The target was an archaeal dihydroneopterin aldolase, with this sequence: MFRVSLRDFTVYGKHGAYEAEHSYQQPFIVSITVELNNNQFGDNLSKTVNYADLQTVAYDVIANSPPIKLMETMIEHMFEKISQKYAVRRIAIKIEKPEAKLPHNGGVALVEGEWLNKQEN

The starting design was a 70-residue minibinder: SRPLTLEERIDRSVKELVDEVFEEEIHPTMRRLAASSDAAERARLEAELERIEAKLLEAIDEKIEEVRRQ

The two are predicted to dock like this:
Amino acid sequence: MFRVSLRDFTVYGKHGAYEAEHSYQQPFIVSITVELNNNQFGDNLSKTVNYADLQTVAYDVIANSPPIKLMETMIEHMFEKISQKYAVRRIAIKIEKPEAKLPHNGGVALVEGEWLNKQEN
Amino acid sequence: SRPLTLEERIDRSVKELVDEVFEEEIHPTMRRLAASSDAAERARLEAELERIEAKLLEAIDEKIEEVRRQ
């Protein structure tokens, strides 16, 4: 089984549950892993997932979209974009929000999501 | 070092304003709310948060205009 990943890609955007967060840029750190159905590639890019496309999906959802309140919603949009383009077994996405407005010092806020292709599992 | 663009100056100034209001007003109020089990006190603190947030949004608009005039 093969997995294709983009790890720790930082994208700036104006998102958050507080309206004030829609007025300034903050970093979001995105990691995406896709599990492939195929194990026979013939050295052909068309038989796999191009990790450049994973980067583009993360960039478009975060840098090129109107304000989004929840990181869960960002992840759902990424699931949709990837699954529409590629027939994969599983997608796992993590988004870290290092500058999250937390009432106490410390910690890293993050959300993780998993998408399972019902026809490929 | 190169001068910041107008957009970059706005972004930095707004971020600083938001950070300050959260640290000095919102987070302390949220901590008091989390520590309270009294319904009347909780209602007052929630109303205070709403007031602070509304004032912050107005302050952001004013800050953006101020930076544009520089």
């Amino acid at each position: 089984m093969f997995r294709v990943s983009l790890r720790d890609f930082t994208v700036y955007g104006k998102h958050g549950a507080y309206e004030a967060e829609h007025s300034y840029q903050q970093p979001f750190i995105v990691s995406i892993t896709v599990e492939l159905n195929n194990n026979q590639f013939g050295d052909n890019l068309s038989k796999t997932v191009n990790y450049a496309d994973l980067q583009t999906v993360a960039y478009d959802v975060i840098a090129n979209s109107p304000p989004i309140k929840l990181m869960e919603t960002m992840i759902e949009h990424m699931f949709e974009k990837i699954s529409q383009k590629y027939a994969v077994r599983r997608i796992a996405i993590k988004i870290e929000k290092p500058e999250a407005k937390l009432p106490h010092n410390g910690g890293v806020a993050l959300v993780e999501g998993e998408w399972l292709n019902k026809q490929e599992n | 070092s190169r001068p910041l663009t107008l957009e970059e100056r706005i972004d930095r100034s707004v971020k600083e304003l938001v950070d300050e209001v959260f640290e000095e007003e919102i987070h302390p109020t949220m901590r008091r709310l989390a520590a309270s089990s009294d319904a009347a006190e909780r209602a007052r603190l929630e109303a205070e948060l709403e007031r602070i947030e509304a004032k912050l949004l107005e302050a952001i608009d004013e800050k953006i205009e101020e930076v544009r005039r520089q």

The site on the target combined a helical patch (Glu19, Ala20 and Ser23) with loop residues Lys14, Tyr18, Tyr24, Gln25, Glu99 and Lys101 through His104. The binder's first helix ran across most of this surface, while its second rested against Glu19 and Ala20. All structures and binding effects described here were predicted, not measured.

## Design 1: Glu53Asp

Glu53, on the binder's second helix, only grazed target Tyr18. Under Glu53Asp, predicted binding was worse than for the starting design, which remained the running best. Aspartate kept the charge but had no stable target contact, though losing so faint a touch hardly explains the result.

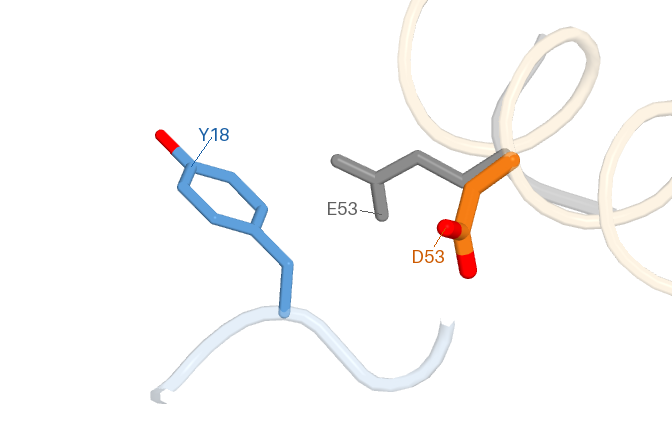
Glu53Asp beside target Tyr18, with the old side chain in gray, the new one in orange and target residues in blue. These views use one predicted model apiece and draw its polar contacts as dashes; a bond that most other predictions lack is treated as absent in the text.

## Design 2: Asp11Ser

Asp11, on the binder's first helix, lay against target Tyr24 and Gln25 and hydrogen-bonded to the Gln25 backbone. The Asp11Ser variant's predicted affinity increased, making it the running best. Serine gave up the packing but kept the hydrogen bond, perhaps at lower cost, since a neutral hydroxyl sheds water more easily than a carboxylate.

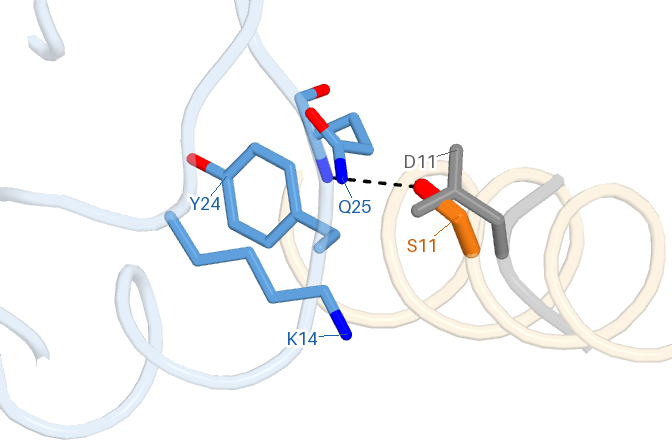
Asp11Ser with target Lys14, Tyr24 and Gln25.

## Design 3: His27Leu

Binder His27 nestled against target Lys101, Leu102 and Pro103, hydrogen-bonding to the Leu102 backbone. His27Leu made computed binding weaker. Leucine formed no such bond and merely brushed Leu102 and Pro103, suggesting that its branched shape suited this loop poorly.

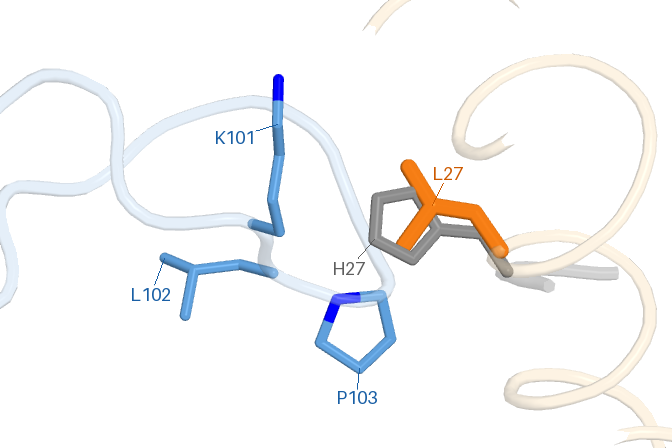
His27Leu with target Lys101, Leu102 and Pro103.

## Design 4: Phe22Trp

Midway along the binder's first helix, Phe22 touched target Tyr18 and Lys101. Modeling suggested that, upon Phe22Trp, the binder lost affinity. Tryptophan kept Lys101 but traded Tyr18 for Leu102, and binder His27's hydrogen bond moved from target Leu102 to Pro103. The larger ring probably could not fit without disturbing its neighbors.

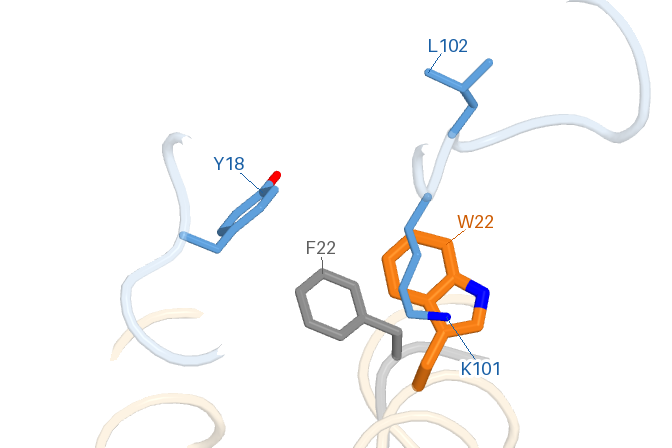
Phe22Trp with target Tyr18, Lys101 and Leu102.

## Design 5: Phe22Leu

This swap replaced the same ring, which spanned target Tyr18 and Lys101, with an aliphatic side chain. Under Phe22Leu, predicted binding was far worse. Leucine reached only Lys101, and the salt bridges from binder Lys15 and Asp19 to target Glu99 and Lys101 disappeared. Hydrophobicity alone apparently could not replace the ring's reach and flat face.

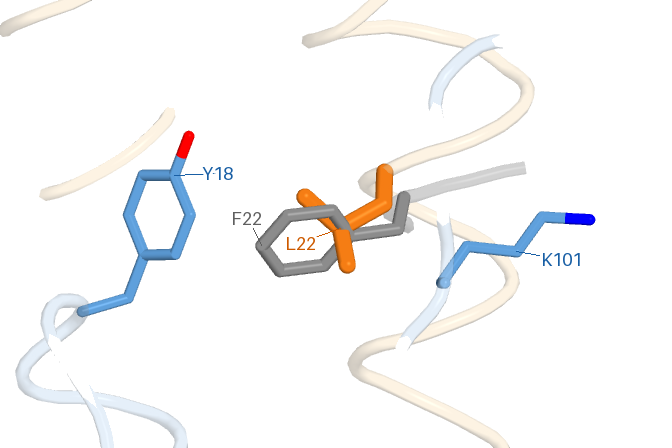
Phe22Leu with target Tyr18 and Lys101.

## Design 6: Arg31Phe

Late in the binder's first helix, Arg31 hydrogen-bonded to the backbone of target Pro103 and leaned on His104. The Arg31Phe variant's computed affinity decreased sharply. Phenylalanine still met His104 but could not donate the bond, and binder Phe22 lost target Tyr18. A bulky nonpolar ring was likely a poor partner for the backbone carbonyl there.

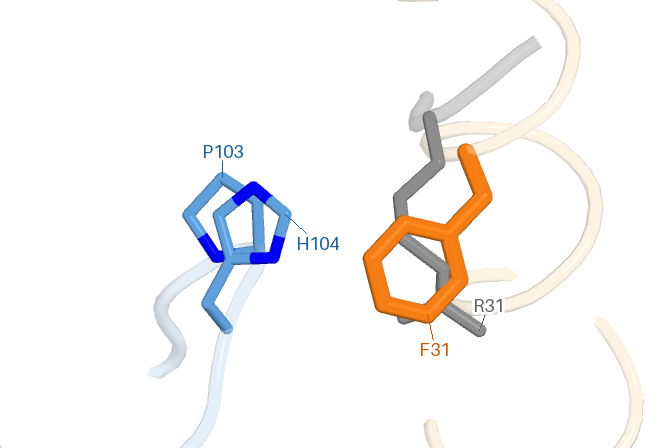
Arg31Phe with target Pro103 and His104.

## Design 7: Ile60Ser

Ile60, on the binder's second helix, sat against target Ala20. Ile60Ser made predicted binding much weaker. Serine only skimmed target Ser23, and binder Val18 and Leu57 also came away from Ala20. A small polar residue seems to have undone the hydrophobic cluster around that methyl group.

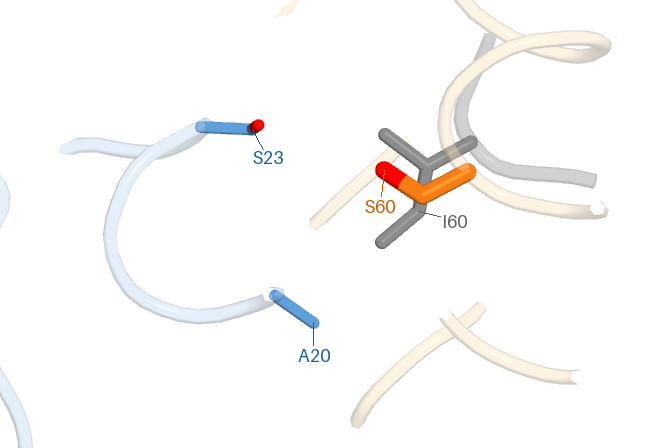
Ile60Ser with target Ala20 and Ser23.

## Design 8: Phe22Asp

Here an acid replaced the binder ring that touched target Tyr18 and Lys101. Modeling suggested that, upon Phe22Asp, the binder lost a great deal of affinity. Aspartate touched Lys101 without forming a salt bridge and missed Tyr18. The position appears to need aromatic packing more than a charge to match the lysine.

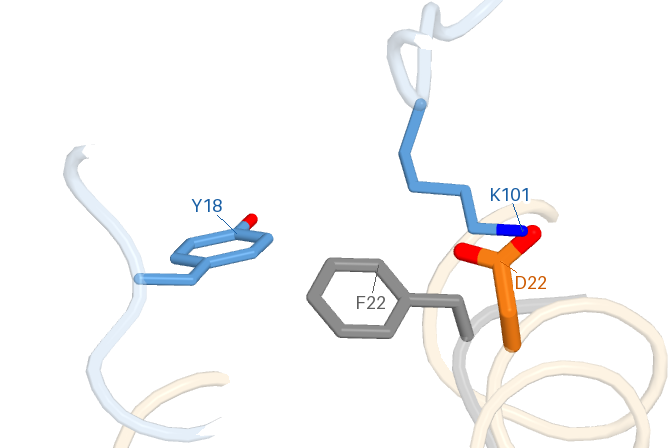
Phe22Asp with target Tyr18 and Lys101.

## Design 9: His27Ala

This swap removed the binder imidazole that lay along target Lys101 through Pro103 and bonded to the Leu102 backbone. Under His27Ala, predicted binding was essentially unaffected, and the running best kept histidine. Alanine touched only Pro103, but binder Met30 and Arg31 also settled against that proline, while Phe22 exchanged target Tyr18 for Leu102. A small residue may allow compensating repacking that leucine did not, making the hydrogen bond dispensable.

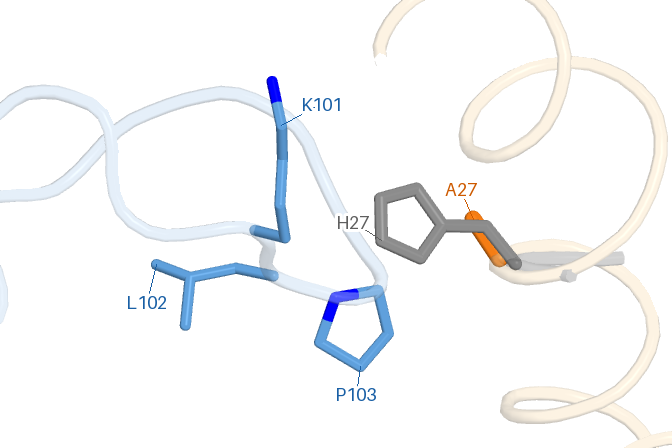
His27Ala with target Lys101, Leu102 and Pro103.

## Design 10: Lys15Gly

Lys15, on the binder's first helix, lay across target Tyr24 and formed a salt bridge with Glu99. The Lys15Gly variant's modeled affinity decreased. Glycine lost the bridge and scarcely reached Tyr24, which probably explains the drop, although its flexibility may also have destabilized the helix.

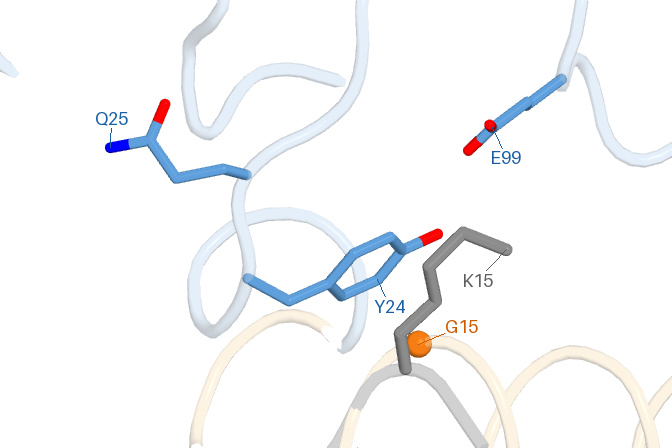
Lys15Gly with target Tyr24, Gln25 and Glu99.

## Design 11: Val18Tyr

Binder Val18, a turn further along, fitted against target Ala20 and Tyr24. Val18Tyr made predicted binding weaker. The new tyrosine kept both and added target Lys101, but binder Phe22 lost the target's Tyr18, and binder His27 shifted its hydrogen bond to target Pro103. The extra bulk likely crowded the surrounding interface.

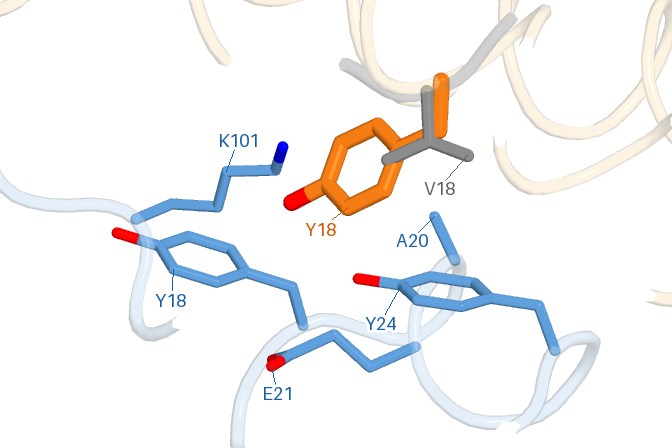
Binder swap Val18Tyr with target Tyr18, Ala20, Glu21, Tyr24 and Lys101.

## Design 12: Arg31Thr

A short polar residue replaced binder Arg31, which bonded to the target's Pro103 backbone and touched His104. Modeling suggested that, upon Arg31Thr, the binder lost affinity. Threonine kept the bond but missed His104, and some packing loosened elsewhere. Since phenylalanine had kept only the His104 contact, arginine's advantage may lie in doing both jobs.

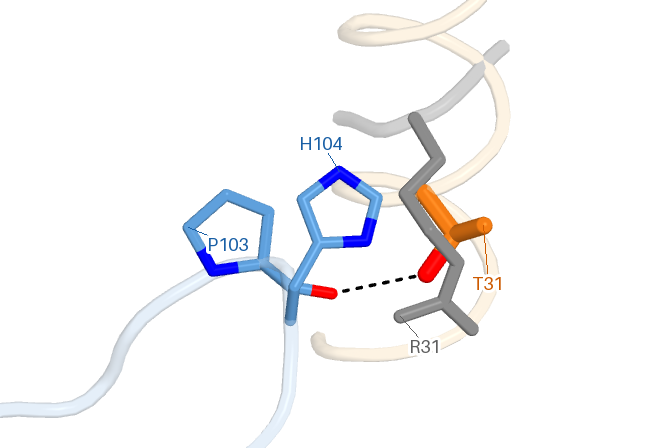
Arg31Thr with target Pro103 and His104.

## Design 13: Met30Gln

Met30, on the binder's first helix, made only glancing contact with target Tyr18. Under Met30Gln, predicted binding was better, and the swap joined Asp11Ser in the running best. Glutamine hydrogen-bonded to Tyr18, suggesting that an amide suited the tyrosine's polar edge better than methionine's thioether.

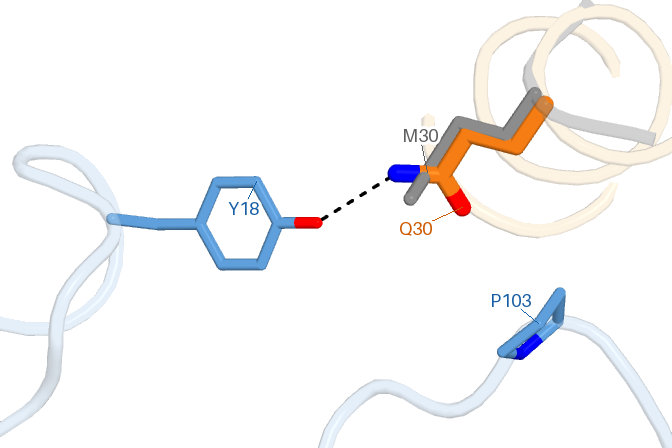
Met30Gln with target Tyr18 and Pro103.

## Design 14: Ile26Tyr

Binder Ile26, a helical turn before Gln30, had no lasting contact with the target. The Ile26Tyr variant's computed affinity increased, and it became the running best. The new ring packed against target Tyr18, while binder Gln30 released its hydrogen bond and rested on target Pro103. The added aromatic packing plausibly outweighed the lost bond.

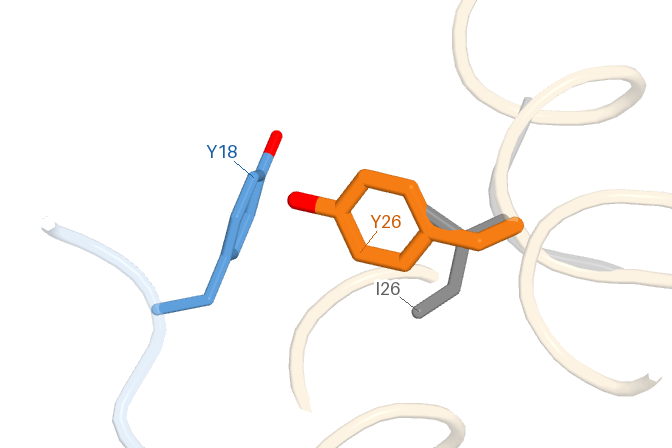
Ile26Tyr with target Tyr18.

## Design 15: Leu57Phe

Leu57, on the binder's second helix, covered target Glu19 and Ala20. Leu57Phe made predicted binding weaker. Phenylalanine held those contacts and binder Gln30 regained its bond to target Tyr18, but binder Leu56 lost Ala20. The larger ring may have nudged its neighbor off the target.

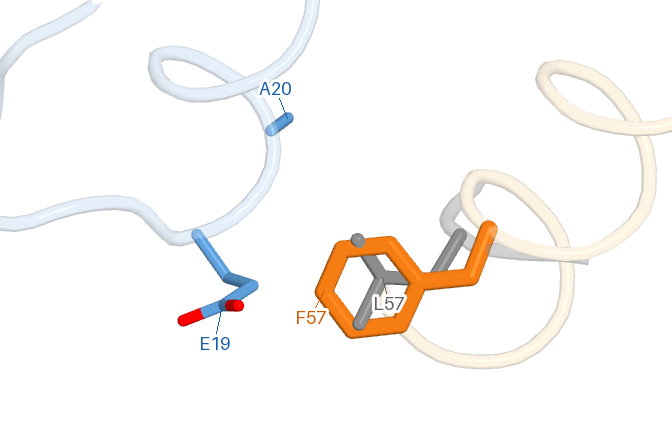
Leu57Phe with target Glu19 and Ala20.

## Design 16: Phe22Val

In the running best, binder Phe22 still touched target Tyr18 and Lys101. Modeling suggested that, upon Phe22Val, the binder suffered a large loss of affinity. Valine retained only Lys101, and binder Val18 and Leu56 separated from target Ala20. It was probably too short to span the gap, even with binder Tyr26 now available to meet Tyr18.

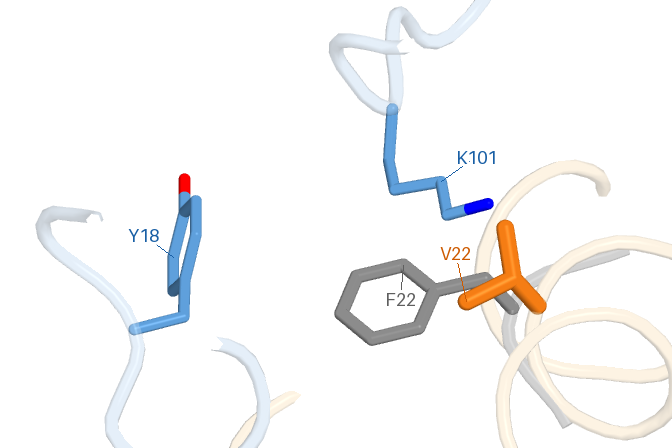
Phe22Val with target Tyr18 and Lys101.

## Design 17: Glu7Phe

Near the start of the binder's first helix, Glu7 formed a salt bridge with target Lys14. Under Glu7Phe, predicted binding was worse. Phenylalanine lay against target Lys14 and Gln25, but packing on these polar residues apparently did not repay the lost charge pairing.

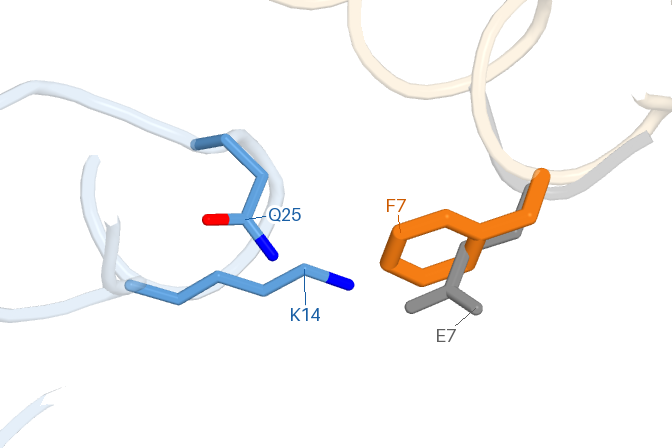
Glu7Phe with target Lys14 and Gln25.

## What this target wants

The overall best design carried Asp11Ser/Ile26Tyr/Met30Gln. It was predicted to bind far better than the start, with a confidently modeled interface.

Its sequence was: SRPLTLEERISRSVKELVDEVFEEEYHPTQRRLAASSDAAERARLEAELERIEAKLLEAIDEKIEEVRRQ

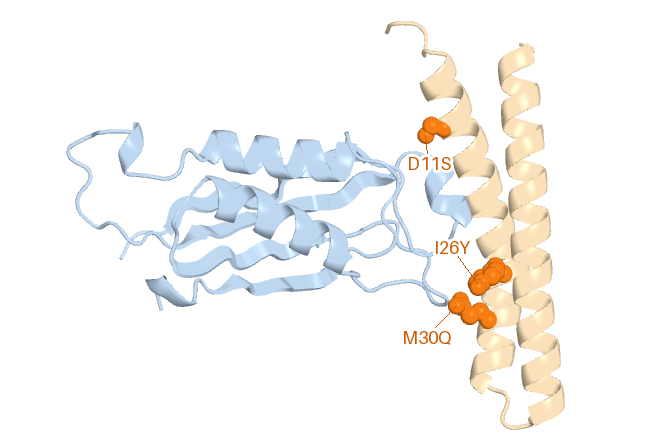
The final complex, with the target in pale blue, the binder in pale orange and the Asp11Ser/Ile26Tyr/Met30Gln side chains as orange spheres.

The predictions favored aromatic rings around target Tyr18, supplied by binder Phe22 and Tyr26. Position 22 was demanding: tryptophan was worse, and leucine, valine and aspartate far worse. Around target Ala20, they favored the binder's aliphatic cluster of Val18, Leu56, Leu57 and Ile60.

Outside this core, the predictions favored polar binder residues matched to their partners: Glu7 for target Lys14, a small neutral Ser11 for the Gln25 backbone, Lys15 for Tyr24 and Glu99, and a long donor, Arg31, for Pro103 and His104. Glutamine was preferred to methionine at binder position 30, and position 27 accepted histidine or alanine.

The binder changes to avoid, by these predictions, were replacing Phe22, adding large rings at 18 or 57, putting a small polar residue at 60 or leucine at 27, and giving up the charged side chains at 7, 15 and 31.